Q: How does a small protein recognize a site where exposed aliphatic side chains lie among both positive and negative charges?

A: It has to cover the nonpolar surface while giving any polar group it buries a partner. That is the problem posed by the phosphocarrier protein HPr from an unclassified Spirochaetota bacterium, here facing a 91-residue minibinder. The structures are computed, and every change in binding described is a prediction rather than a measurement.

Q: The target sequence is MSRSGFAIIKSDRGIHARPSSEIAREALKYKSNITITYKGKSANAKDVLQLIILELFKDEKVEIIASGPDENEAFEVIKSILEKDFKFD

The starting binder is SSLKEDLENQYDLMRRVVKKVLEEGDPAADDILKDFASTLANKLEKIFKKFGGAEKEGAKVVKEVEEIFKDVDKENVKEKLEEVGEVLMAV

Co-folded model of the target and the binder:
Amino acid sequence: MSRSGFAIIKSDRGIHARPSSEIAREALKYKSNITITYKGKSANAKDVLQLIILELFKDEKVEIIASGPDENEAFEVIKSILEKDFKFD
Amino acid sequence: SSLKEDLENQYDLMRRVVKKVLEEGDPAADDILKDFASTLANKLEKIFKKFGGAEKEGAKVVKEVEEIFKDVDKENVKEKLEEVGEVLMAV
């Protein structure tokens, strides 16, 4: 079983190094595996290096899949961060 | 793939992402680089586990990598990356 859904990237600079670090730090608080996928490319949300290489830009629709005992909380938090508007990059 | 290939791929990935962080110039670069170091250590540990007989030696390598990156910042990261590269090449 898993929780899946989508996020739309809001930040003008996309999910660059600082947002990627924030995602990974928060994802590490959860037991669930969390995967972010865009156009067939995937990143483990706990792995800041994979997130940066994914190169997510504004307005891109990405899939989040969280699987584990805290999957619903993990999903909602990661979606929130992905959709955050990082104005002062 | 082999142990050496997996180590080289992770080292190359680390070099690429460090370059991106330094080019971005974010005021939080030092904290971001510390996150990279922790992530690399975890990935190296998993690589050594994948090649079962290397697990004990891998723990020593991971500890050395962690020590090299202990006080990483944007000014010293390139030098520390070279040190990590030498450690991984010696494996």
């Amino acid at each position: 079983m898993s929780r899946s859904g989508f996020a739309i990237i809001k930040s003008d600079r996309g999910i660059h190094a600082r947002p990627s670090s924030e995602i990974a730090r928060e994802a590490l608080k959860y037991k669930s595996n969390i995967t972010i996928t865009y156009k067939g490319k995937s990143a483990n949300a706990k792995d800041v290096l994979q997130l940066i290489i994914l190169e997510l830009f504004k307005d891109e629709k990405v899939e989040i899949i969280a699987s584990g005992p805290d999957e619903n909380e993990a999903f909602e938090v990661i979606k929130s961060i992905l959709e955050k508007d990082f104005k002062f990059d | 793939s082999s142990l050496k290939e997996d180590l080289e791929n992770q080292y190359d990935l680390m070099r690429r992402v460090v370059k991106k962080v330094l080019e971005e110039g974010d005021p939080a670069a030092d904290d971001i680089l510390k996150d990279f170091a922790s992530t690399l250590a975890n990935k190296l540990e998993k690589i050594f586990k994948k090649f079962g007989g290397a697990e004990k030696e891998g723990a020593k390598v991971v500890k050395e990598v962690e020590e090299i990156f202990k006080d990483v910042d944007k000014e010293n990261v390139k030098e520390k990356l070279e040190e990590v590269g030498e450690v991984l090449m010696a494996v």

Each design is compared with the template, the best binder so far. What does Ile32→Gly do?

A: Ile32, in the binder's second helix, rests against target Ala17 and Arg18. The substitution is strongly disfavored by the calculation. No reliable pose emerges, perhaps because glycine both removes the side chain and loosens the helix.

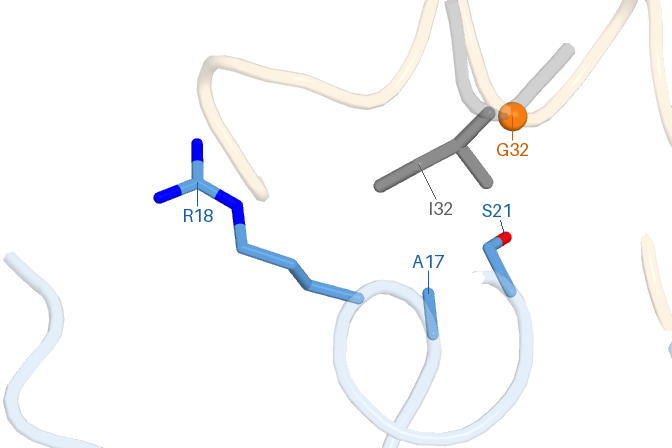
Ile32→Gly beside target Ala17, Arg18 and Ser21, with the old side chain gray, the new residue orange and target residues blue. Each close-up shows one of several predicted models, with close polar atoms joined by dashes; the text follows the consensus of the predictions, so the two can differ.

Q: What about Lys20→His in the first helix?

A: Lys20 lies along target Ile52 and forms a salt bridge with target Glu55. The calculation strongly disfavors histidine and cannot place the binder with confidence. Shorter and mostly uncharged, histidine probably cannot reproduce that ion pair.

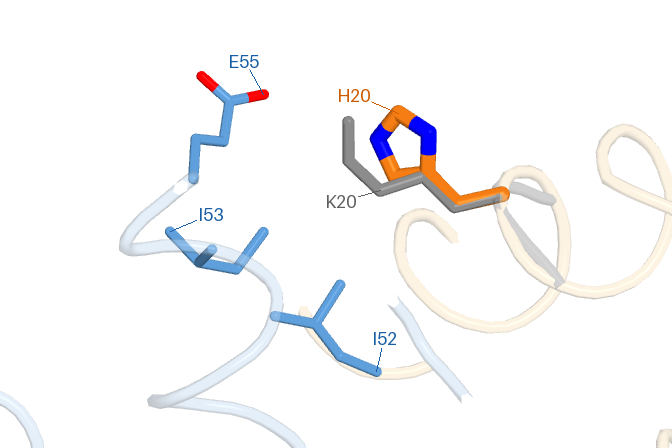
Lys20→His, laid onto the template's pose, near target Ile52, Ile53 and Glu55.

Q: And Phe36→Tyr?

A: Phe36, in the second helix, meets the target's Val48, Leu49 and Ile52. Tyrosine is heavily disfavored, and the docking becomes uncertain. Its hydroxyl may add bulk and an unpaired polar group to a nonpolar patch.

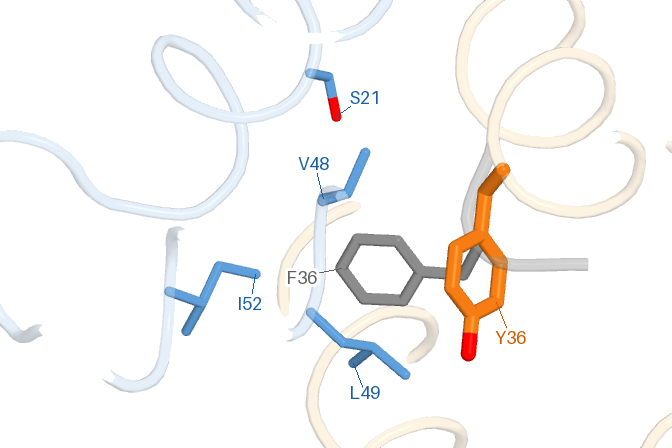
Phe36→Tyr with target Ser21, Val48, Leu49 and Ile52.

Q: How does Lys20→Arg compare?

A: This again replaces the lysine touching target Ile52 and Glu55. It is disfavored, though less severely than histidine, and also lacks a dependable pose. Keeping the charge may help, but lysine's slender shape seems to matter too.

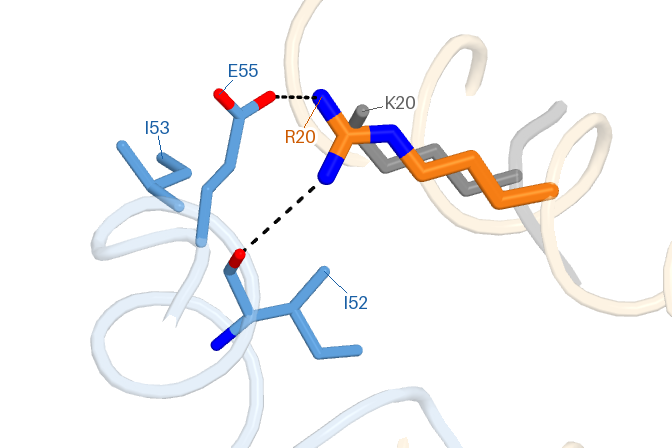
Lys20→Arg near target Ile52, Ile53 and Glu55.

Q: What happens with Asp35→Val?

A: From the second helix, Asp35 hydrogen-bonds to target Ser21 and lies against target Arg25 in a salt bridge. Valine is sharply disfavored by the calculation, leaving the complex ill defined. It can make neither polar interaction, which likely explains the loss.

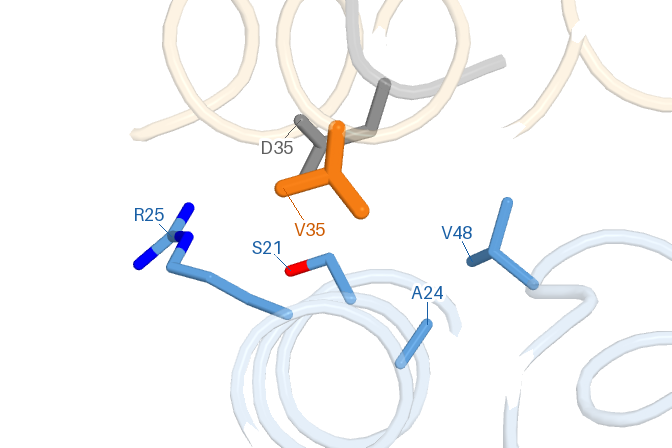
Asp35→Val with target Ser21, Ala24, Arg25 and Val48.

Q: What does Ile32→Ser give?

A: Here the isoleucine against target Ala17 and Arg18 becomes small and polar. The calculation is essentially indifferent, so the template stays. Serine only grazes target Ala17 and Ser21, while binder Lys20 gains packing against target Glu55. Isoleucine's bulk thus appears dispensable, and glycine's problem may be backbone flexibility.

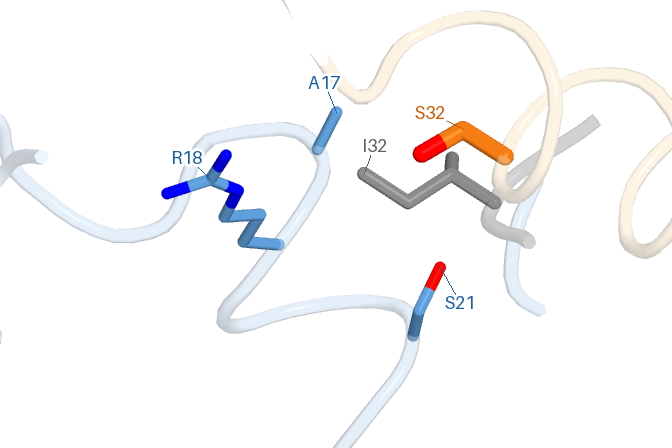
Ile32→Ser beside target Ala17, Arg18 and Ser21.

Q: And Glu24→Ile?

A: Glu24, in the first helix, touches target His16 and hydrogen-bonds to the backbone of target Ala17. The design is strongly disfavored, with no trustworthy arrangement of the chains. Isoleucine cannot accept a hydrogen bond, so an anchor is presumably lost.

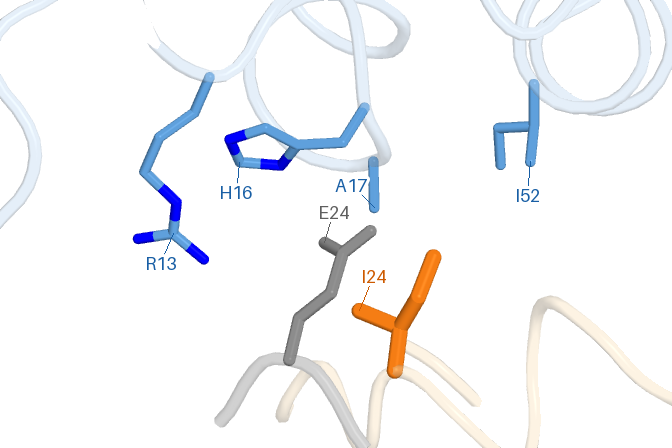
Glu24→Ile with target Arg13, His16, Ala17 and Ile52.

Q: What about Asp26→Gly?

A: This loop aspartate sits against target Arg18 and forms a salt bridge with it. The calculation disfavors glycine by a wide margin and settles on no convincing pose. Losing the counter-charge is a plausible cause, as is a floppier loop.

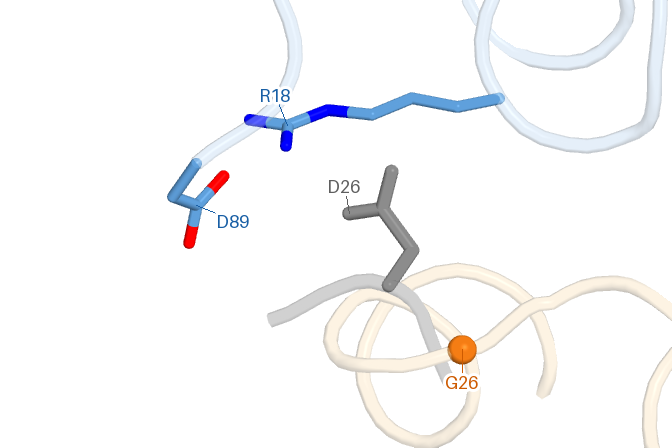
Asp26→Gly near target Arg18 and Asp89.

Q: How does Thr39→Ser fare?

A: Thr39, in the second helix, nestles against target Asp47, Val48 and Leu49. Serine is strongly disfavored, and the binder's position becomes doubtful. Since the hydroxyl remains, threonine's methyl group probably supplies important packing.

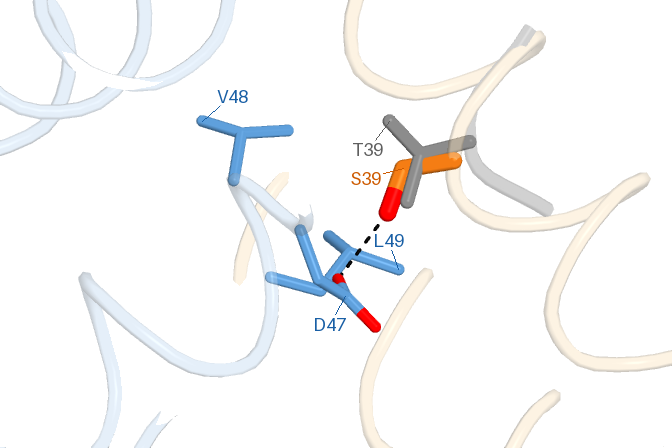
Thr39→Ser against target Asp47, Val48 and Leu49.

Q: And Val17→Met?

A: Val17, in the first helix, contacts target Leu49, Ile52 and Ile53. Methionine is heavily disfavored by the calculation. Without a credible pose the reason is a guess, but the longer side chain may crowd a space that suits compact valine.

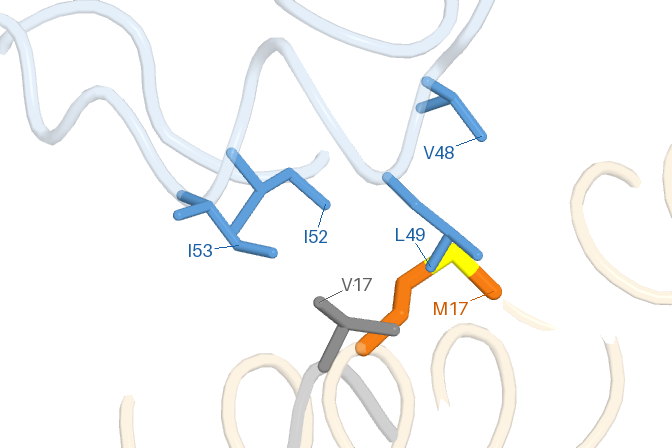
Val17→Met among target Val48, Leu49, Ile52 and Ile53.

Q: What does Asp71→Gly do?

A: Asp71 sits in a binder loop and makes no lasting contact with the target. The calculation strongly favors this design, which becomes the template. Glycine makes no steady contact either, but binder Lys20 now reaches target Ile53, binder Asp31 forms a salt bridge with target Arg25, and binder Ile32 meets target Ser21. The effect is presumably indirect, perhaps through a more relaxed loop; the contacts do not establish the cause.

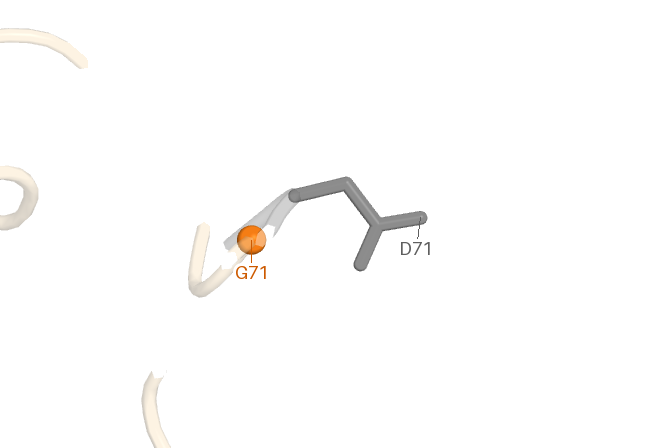
Asp71→Gly, with no target residue close enough to be drawn.

Q: On that template, what about Phe36→Met?

A: The ring being replaced covers target Val48, Leu49 and Ile52. Methionine is favored and is carried forward. It retains Val48 and Leu49 but gives up Ile52, and binder Leu13 gains contact with target Leu49. Meanwhile, binder Asp31 loses its salt bridge and backbone hydrogen bond to target Arg25, and binder Ile32 leaves target Ser21. A flexible nonpolar chain may fit this patch better than the rings of phenylalanine or tyrosine.

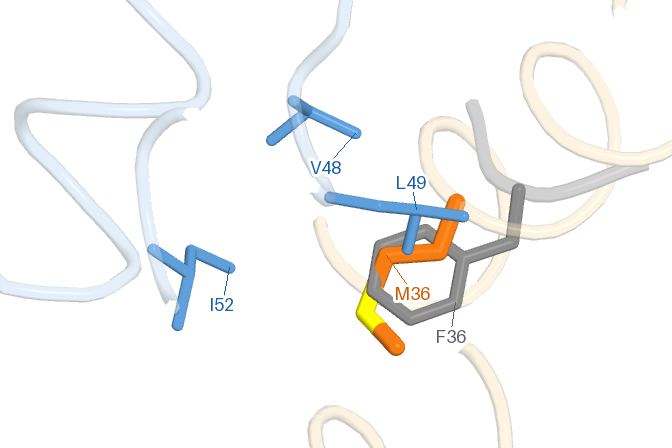
Phe36→Met against target Val48, Leu49 and Ile52.

Q: How does Lys43→Arg turn out?

A: Lys43, in the second helix, packs against target Asp47 and forms a salt bridge with it. Arginine is strongly disfavored by the calculation. The salt bridge survives but the packing goes, suggesting that the larger group fits poorly, though this hardly explains so large a drop.

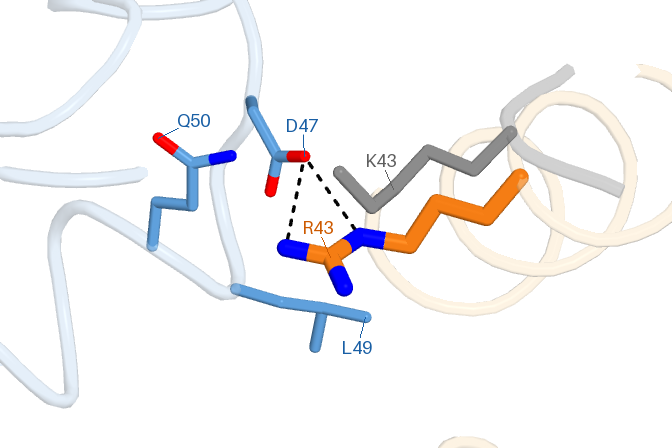
Lys43→Arg near target Asp47, Leu49 and Gln50.

Q: And Glu24→Arg?

A: In this template, Glu24 still hydrogen-bonds to the backbone of target Ala17. The calculation sharply disfavors the charge reversal. Arginine finds no stable contact, and binder Lys43 stops packing against target Asp47. Like isoleucine, arginine lacks a side-chain acceptor, which points again to that hydrogen bond.

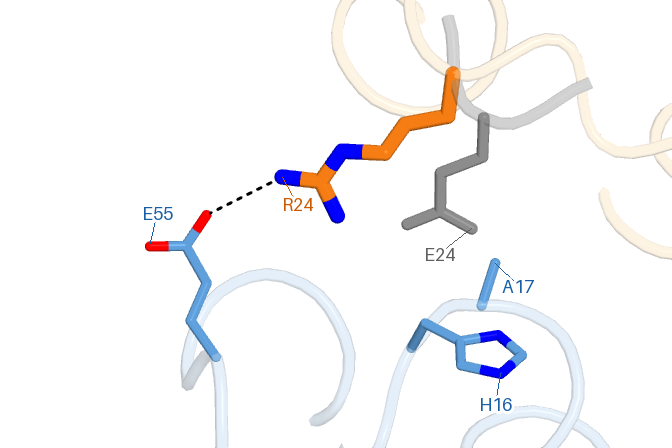
Glu24→Arg with target His16, Ala17 and Glu55.

Q: What about Lys43→Asn?

A: This replaces the lysine that lies against target Asp47 and pairs with its charge. The design is favored and becomes the template. Asparagine hydrogen-bonds to Asp47 instead. Taken with the arginine result, this suggests that a compact donor suits the position better than a long, charged side chain.

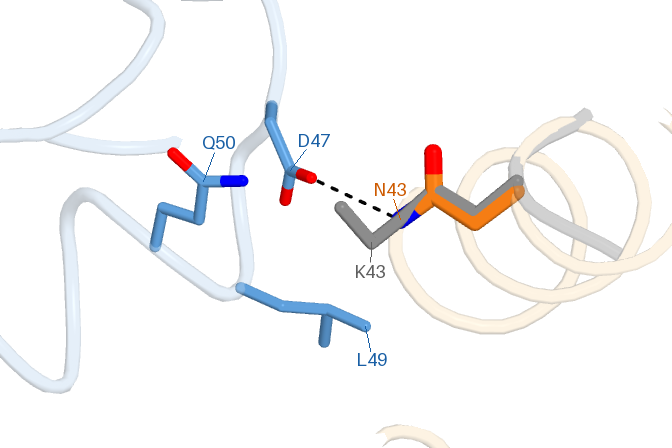
Lys43→Asn near target Asp47, Leu49 and Gln50.

Q: And Leu13→Met?

A: Leu13, in the first helix, leans on target Leu49 and Ile53. Methionine is neither favored nor disfavored to any real degree, so leucine stays. It keeps those contacts and adds target Gln50, but binder Lys20 loses its packing against target Ile52 and Glu55. The gain and the loss may cancel.

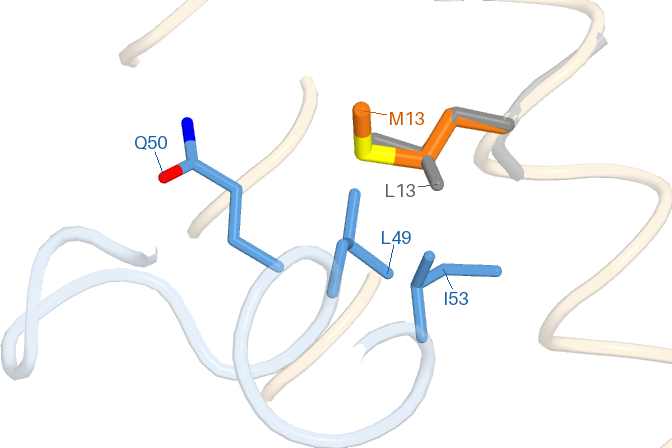
Leu13→Met with target Leu49, Gln50 and Ile53.

Q: Which design is best overall?

A: Phe36→Met/Lys43→Asn/Asp71→Gly is strongly favored over the starting binder, and its interface is predicted with confidence. Its sequence is SSLKEDLENQYDLMRRVVKKVLEEGDPAADDILKDMASTLANNLEKIFKKFGGAEKEGAKVVKEVEEIFKGVDKENVKEKLEEVGEVLMAV

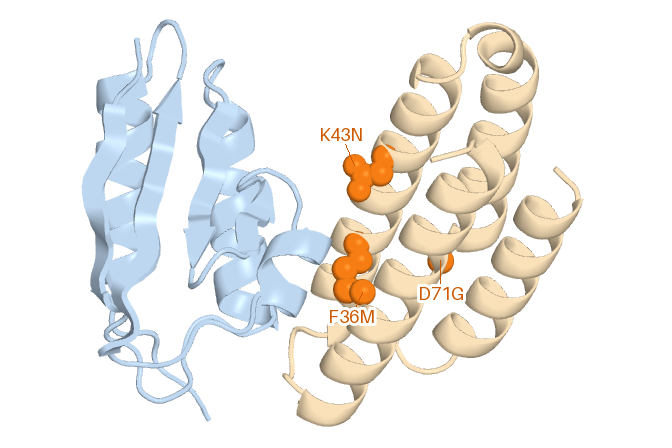
The final complex, with the target pale blue, the binder pale orange and the substituted positions as orange spheres.

Q: What does this target want from a binder?

A: The predictions favor closely fitted nonpolar cover for target Val48, Leu49, Ile52 and Ile53. Binder Leu13, Met14, compact Val17, flexible Met36 and Thr39 with its methyl group provide it, and binder Arg16 also touches target Ile53.

Around that patch, they favor specific polar partners from the binder: Lys20 for target Glu55, Glu24 for the backbone of target Ala17, Asp26 for target Arg18, Asp35 for target Ser21 and Arg25, and Asn43 for target Asp47. Away from the interface, glycine is preferred to aspartate at binder position 71, while position 13 tolerates methionine and position 32 serine.

The substitutions to avoid, by these predictions, remove the binder's carboxylates at 24, 26 or 35, put methionine at 17 or tyrosine at 36, trim Thr39, or place glycine at helical position 32. Keeping the charge is no guarantee either, since arginine is disfavored in place of lysine at both 20 and 43.